# Shaping a nanobody against glutaredoxin

The starting design is a 120-residue nanobody that sits across helices and neighboring loops of a glutaredoxin from Rhabditida. Every structure and binding effect described here is computed, not measured.

Target sequence: MLRALQRSFISTSRLYSTATPKLSSELKNKIDKMVKADDVVVFMKGTQQEPMCGFSRNVKLVLDFHDVKFKDYNVLEDQELREGVKAYSEWPTIPQVFVKGEFVGGCDIVVQMHKDGEIS

Starting nanobody: EVQLVESGGRLVRTGGSLRLSCAASGLTFGITVMSWFRQAPGKEREVVADIWESTGRTWHADFVKGRFTISRDNAKNTVYLQMNSLKPEDTAVYYCARHVISPYDFEQHWGQGTQVTVSS

Here is the predicted structure of the unmutated complex.
């Protein structure tokens, strides 16, 4: 299983953000349900059938190489979701990968985990 | 070393056709996907079409389906993008890309890009 990023060590990246994302209880509960809807959940630009950016496509390529089935959510259809998931994970970019409800990383992290042999 | 060289981009009128070429050199090992991406001014780079070297399987983004066709000449190690029914929104720099994935490696190689301009 993919592991979540060590967010506590990355407090410097939070200091560089000018936006303080606010996550309503309603949106947080919605995202909680979404990240638990499948063992592997990916918030991406587009869908796994129609990836719309190179980073989202690269995550798909890695997961497909390992025969990892996943549920995708297309953030291009929902700007509130797109910004909400960044606040939820405390990670500023898309795609975002969750495993069993825990944030693992974006494209660069997933690609690195592949290279390190950490994807099961 | 993998090198990719695009050619064929030029100015064409709406409704016109172009064929882009991408000559690939260098040895690769693993699953290889050749792709066309495009980037319009002020926009993110987006995937247009893929072709899988081992199977010849293709994929085309919905915004180009029925108009663009990716193909490959194995003897020349060259990938093509046949672009028909061109629209002004197809104006972009088109990039050839090669992705190679193996158990502990993920390589991504880009060409220099070729400009396609579609005028009304």

Numbering is sequential along each chain, with no antibody scheme. The binder's CDR3 lays I101, P103 and F106 on a largely hydrophobic patch around the target's L61, V62, F65 and V111, while its backbone hydrogen-bonds to target H114. Binder D50 and E44 form salt bridges with target R57 and K45, respectively.

## Round 1: W52->M/Y104->Q

What happens when two aromatics become flexible chains?

The calculation disfavors the pair. M52 loses the tryptophan's contact with target L61, and Q104 trades packing on target G117 for a light touch on H114 and K115. Binder D62 also loses its hold on target E50.

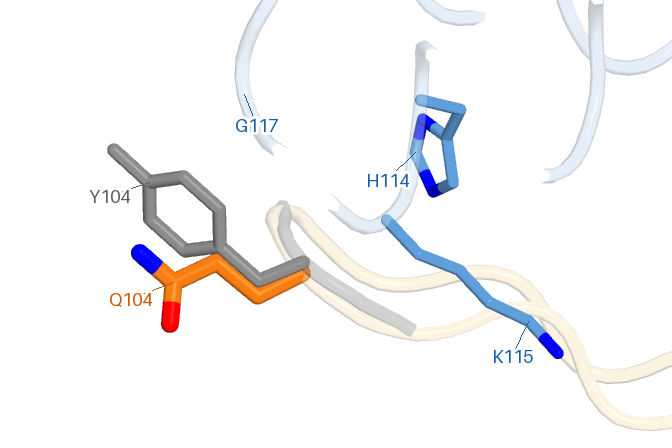
Y104->Q beside target H114, K115 and G117, with the old side chain gray, the new one orange and target residues blue. In every panel, a dashed line is a polar contact in that particular model; the text goes by what most predictions agree on, which may be fewer bonds.

## Round 2: P103->V/D105->R

Can CDR3 take a valine and a charge reversal?

Computed binding goes down. P103 had rested on target F65 and the D105 backbone had bonded to target H114, but the variant cannot be placed reliably. Losing proline's rigidity may contribute.

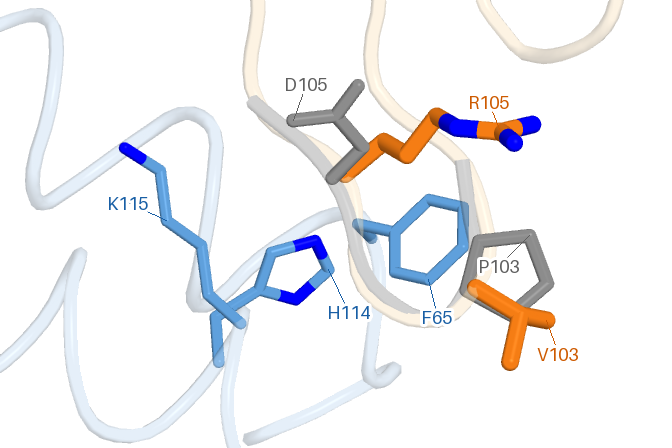
P103->V/D105->R near target F65, H114 and K115.

## Round 3: P103->R/F106->R

How do two arginines fare in CDR3?

They are strongly disfavored by the calculation, and no dependable pose emerges. The original rings covered the target's L61, V62, F65 and V111, a greasy surface where burying charge is probably costly.

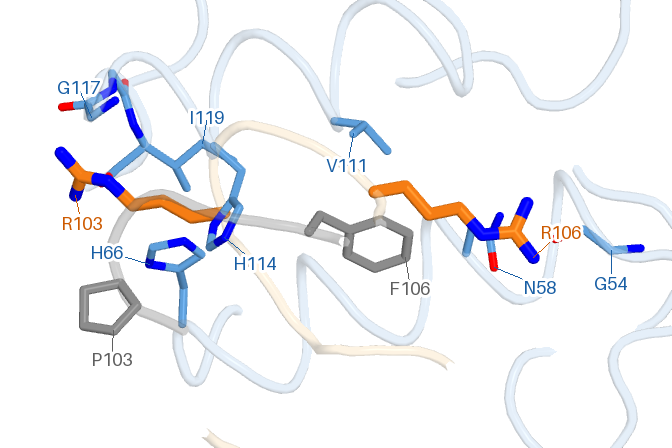
P103->R/F106->R overlaid on the earlier pose, near target N58, V111 and H114.

## Round 4: I101->H/D105->V

What if position 101 turns polar and 105 nonpolar?

The variant is predicted to bind far more weakly. Its placement is uncertain, but histidine may be a poor replacement for isoleucine against target V62, F65 and H114.

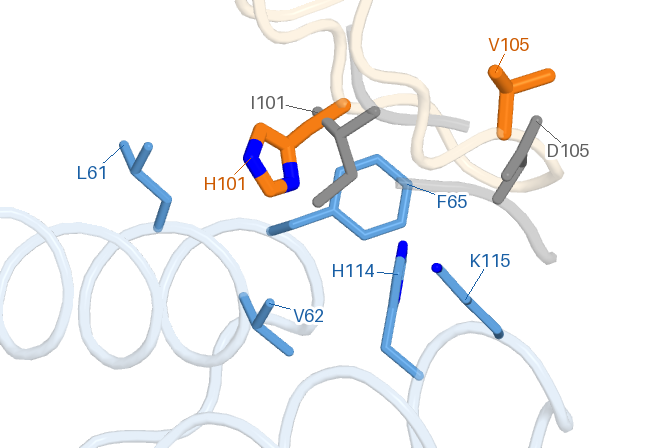
I101->H/D105->V with target V62, F65 and H114.

## Round 5: D50->W/S102->M

What does extra bulk do at these positions?

Computed binding drops sharply, with no clear docking arrangement. Tryptophan cannot reproduce the D50 salt bridge to target R57, and the fate of the S102 backbone bond to target H114 is unknown.

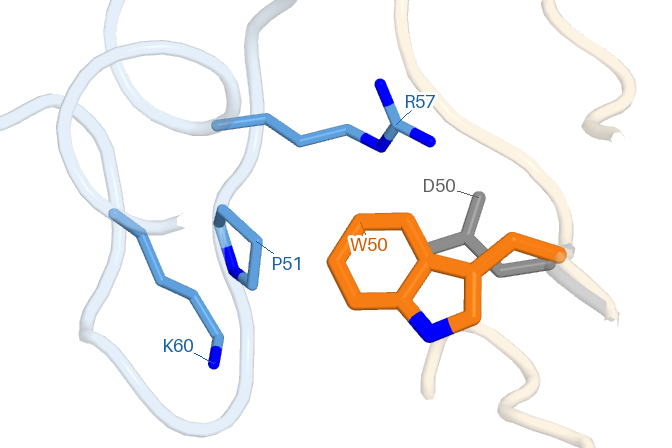
D50->W overlaid on the earlier pose, beside target P51, R57 and K60.

## Round 6: D50->I/P103->S

How do isoleucine and serine compare with the originals?

They are predicted to destabilize the complex greatly. The pose is unresolved, but both the charge facing target R57 and the ring against target F65 are gone, and either could matter.

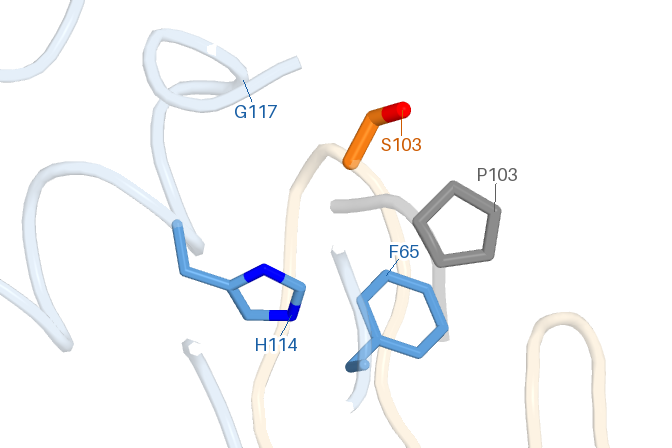
P103->S near target F65, H114 and G117.

## Round 7: H99->F/Q108->E

What follows from changing two hydrogen-bonding side chains?

The calculation favors the pair, making this the best design so far. H99 had hydrogen-bonded to target R57 and N58; F99 packs against both and keeps the contact with target L61. E108 only grazes target N58, to which glutamine had bonded. Packing may outweigh the lost bonds, though neither substitution is tested alone.

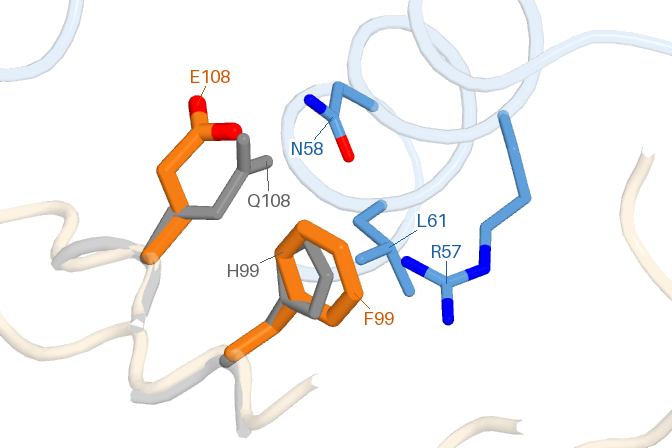
H99->F/Q108->E beside target R57, N58 and L61.

## Round 8: V33->I/T55->S

What comes of adding a carbon in CDR1 and removing one in CDR2?

Computed binding goes up greatly, and both substitutions are carried forward. The contacts do not explain this: I33 merely brushes target R57, position 55 has no lasting contact before or after, and binder F106 leaves target L61.

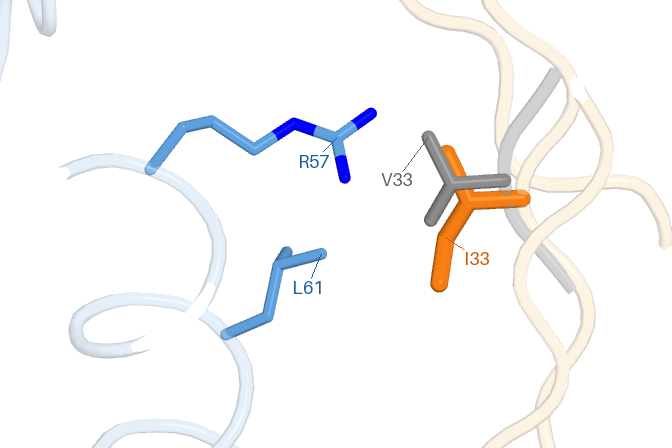
V33->I with target R57 and L61.

## Round 9: Y104->T/F106->L

Can smaller residues stand in for these CDR3 aromatics?

The variant is predicted to bind much more weakly than the best design so far. L106 keeps target N58 but loses V62 and V111, and T104 no longer packs against target G117. Reduced coverage of the surface is a likely cause.

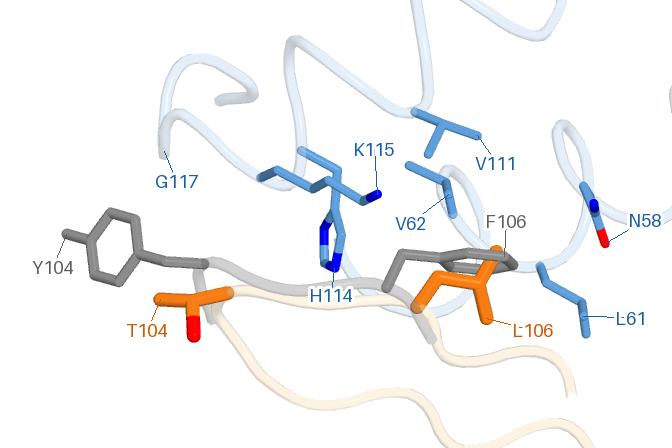
Y104->T/F106->L near target N58, V62, V111 and G117.

## Round 10: D50->G/I101->F

What if position 50 shrinks while 101 grows?

The calculation strongly disfavors this and yields no trustworthy pose. Glycine removes the salt bridge to target R57, and phenylalanine may crowd the spot where I101 meets target L61 and F65.

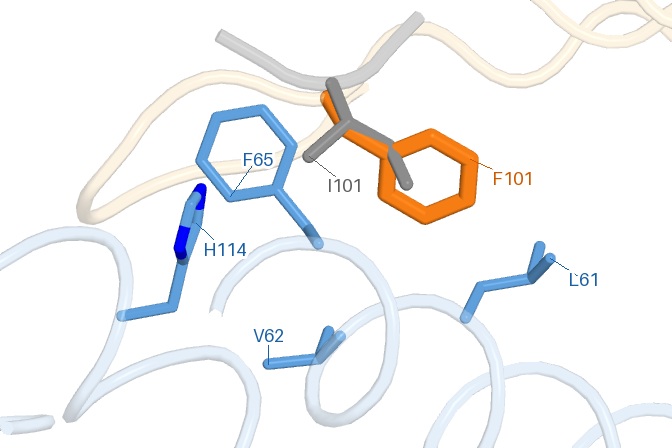
I101->F overlaid on the earlier pose, with target L61, V62, F65 and H114.

## Round 11: E53->L/D105->I

How does swapping two acids for hydrophobic residues play out?

It is predicted to stabilize the complex, and both substitutions are kept. Position 53 stays off the target, and I105 retains the backbone bond to target H114. Binder I33 now packs on target L61, while binder I101 shifts from there to target V62 and H114, suggesting a better seated loop.

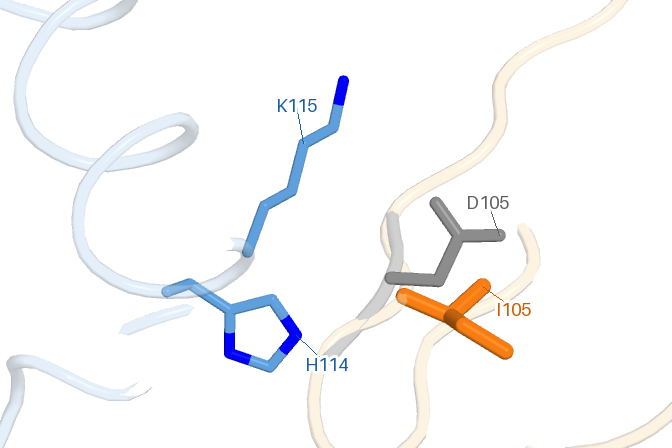
D105->I beside target H114 and K115.

## Round 12: Y104->H/I105->N

What does a more polar CDR3 tip do?

Computed binding falls steeply. N105 preserves the backbone bond to target H114, but H104 only skims target D116 and G117, where tyrosine had packed. That looser fit may be part of the cost.

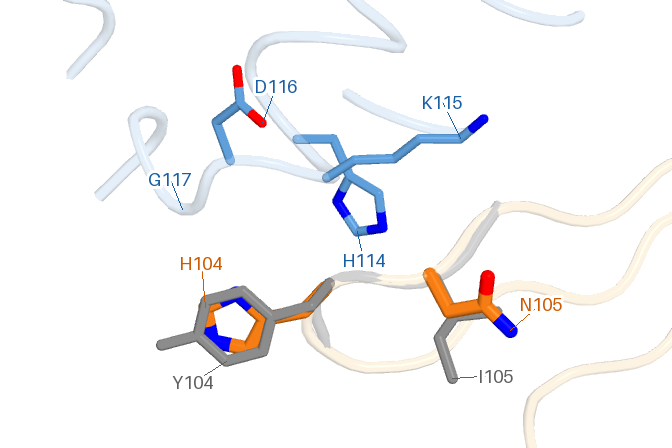
Y104->H/I105->N with target H114, K115, D116 and G117.

## Round 13: I101->V/E108->Y

How does trimming 101 combine with a ring at 108?

The pair is heavily disfavored by the calculation, leaving the pose in doubt. Valine offers less surface to target V62, F65 and H114, while tyrosine adds bulk where glutamate hardly reached target N58.

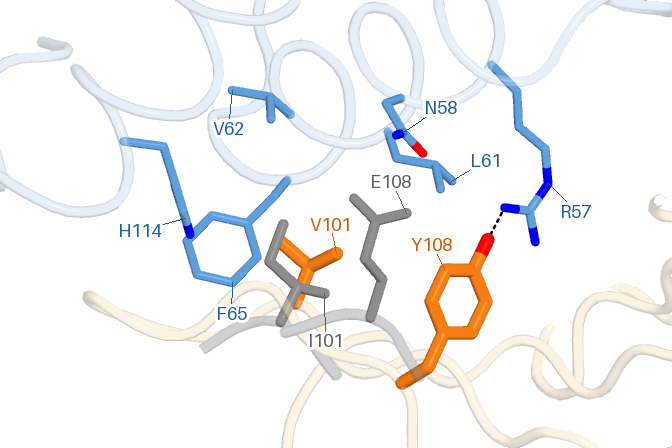
I101->V/E108->Y near target N58, V62, F65 and H114.

## Round 14: D50->Y/F99->A

What if 50 gains a ring and 99 loses one?

The variant is predicted to bind more weakly. Y50 packs on target R57 in place of the salt bridge, and A99 loses contact with it. Binder E108 forms its own salt bridge to that arginine, perhaps softening the loss.

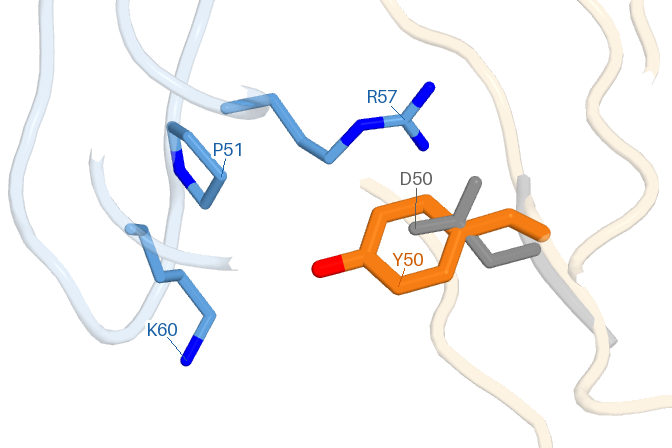
D50->Y beside target P51, R57 and K60.

## Round 15: D50->L/F106->L

Does leucine suit these two positions?

The pair is predicted to destabilize the complex severely, with no credible placement. L50 cannot pair with the charge of target R57, and L106 may again fall short of target V62 and V111.

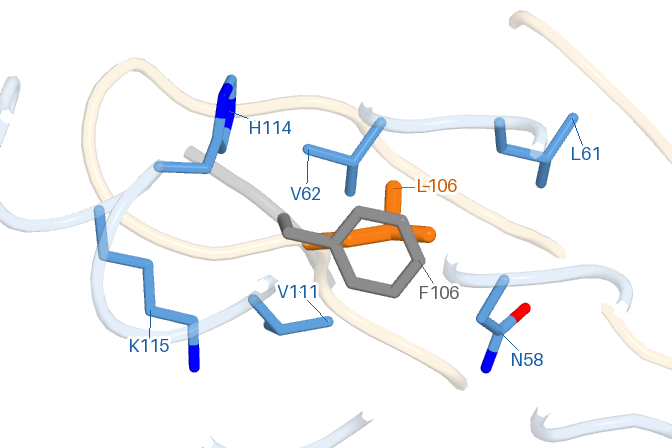
F106->L overlaid on the earlier pose, near target N58, V62 and V111.

## Round 16: T28->A/L53->E

What happens with alanine at 28 and glutamate back at 53?

Computed binding is essentially unchanged, so the best design so far stands. Neither position holds onto the target before or after, although binder I101 slides from target V62 and H114 to L61.

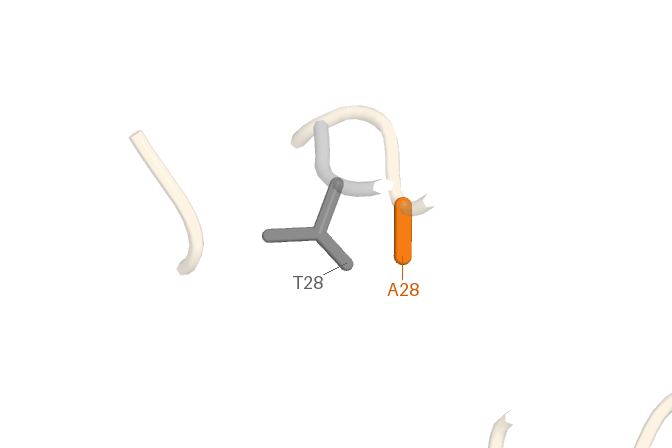
T28->A, with no target residue near enough to draw.

## Round 17: W52->Y/I105->D

And tyrosine at 52 with aspartate back at 105?

The calculation disfavors this pair. Position 52 still grazes target L61, and the backbone bond from 105 to target H114 survives. Binder Y104 loses its packing on target D116, so the cost may be indirect.

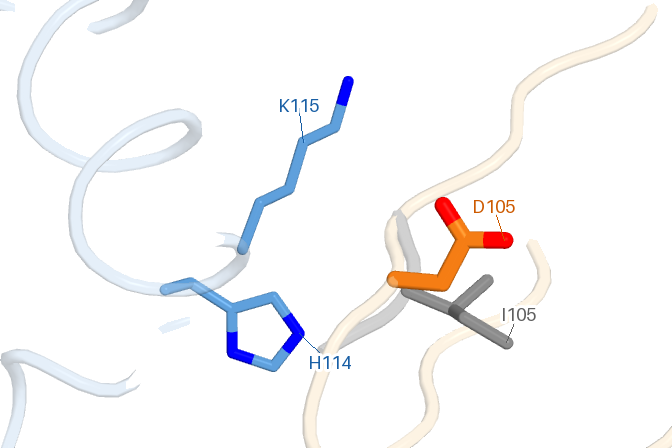
I105->D with target H114 and K115.

## Round 18: I33->S/I101->N

Can polar residues replace two isoleucines?

Computed binding goes far down. The nanobody adopts a different pose, with S33 hydrogen-bonding to target K30 and D78, and N101 against target L27 and E83. The isoleucines probably helped anchor it on the hydrophobic patch.

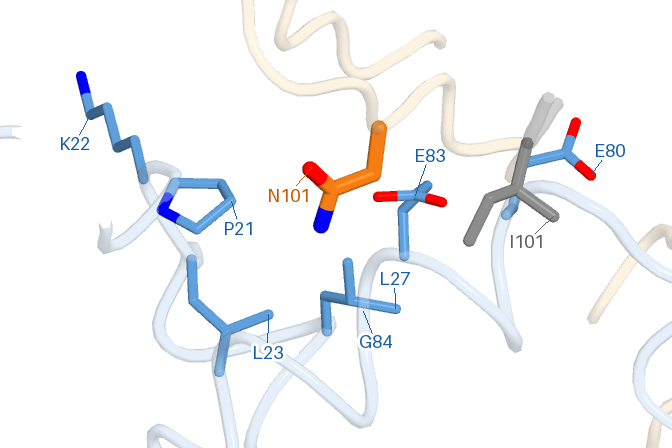
I101->N with the old binder overlaid on the new pose, near target L23, L27 and E83.

## Round 19: I101->V/I105->L

What about exchanging isoleucines for close relatives?

The variant is predicted to bind far more weakly. L105 keeps the backbone bond to target H114, but V101 rests on target L61 and F65, giving up V62 and H114. A similar shift was harmless in round 16, so these contacts alone do not explain the drop.

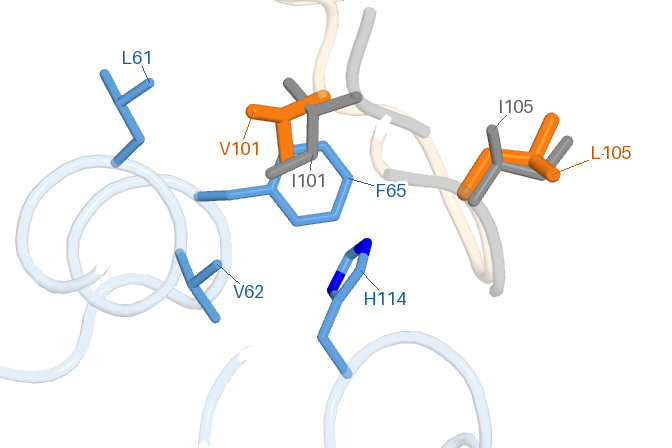
I101->V/I105->L beside target L61, V62, F65 and H114.

## The resulting design

The best design overall comes from round 11 and carries V33->I/E53->L/T55->S/H99->F/D105->I/Q108->E. It is predicted to bind far more tightly than the start, with a confidently modelled interface.

Final sequence: EVQLVESGGRLVRTGGSLRLSCAASGLTFGITIMSWFRQAPGKEREVVADIWLSSGRTWHADFVKGRFTISRDNAKNTVYLQMNSLKPEDTAVYYCARFVISPYIFEEHWGQGTQVTVSS

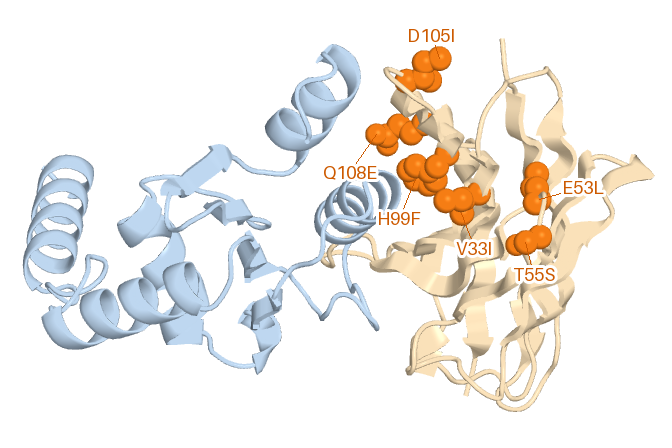
The final complex, with the target pale blue, the binder pale orange and side chains that differ from the start as orange spheres.

## What does this target want from a binder?

The predictions favor a hydrophobic CDR3: I101 and P103 against target F65, F106 reaching target V62 and V111, and Y104 over target D116 and G117. Binder positions 102 and 105 hold target H114 through their backbones, and isoleucine appears to suit 105.

At target R57, they favor an acid at binder position 50, with F99 packing alongside. The favored design also keeps binder E44 paired with target K45, W59 against target E50, and I33 on target L61.

They argue against removing the charge at binder position 50, shrinking the aromatics at 104 and 106, replacing I101 or P103, or putting polar groups on the hydrophobic patch. Because substitutions came in pairs, each single-position preference remains an inference.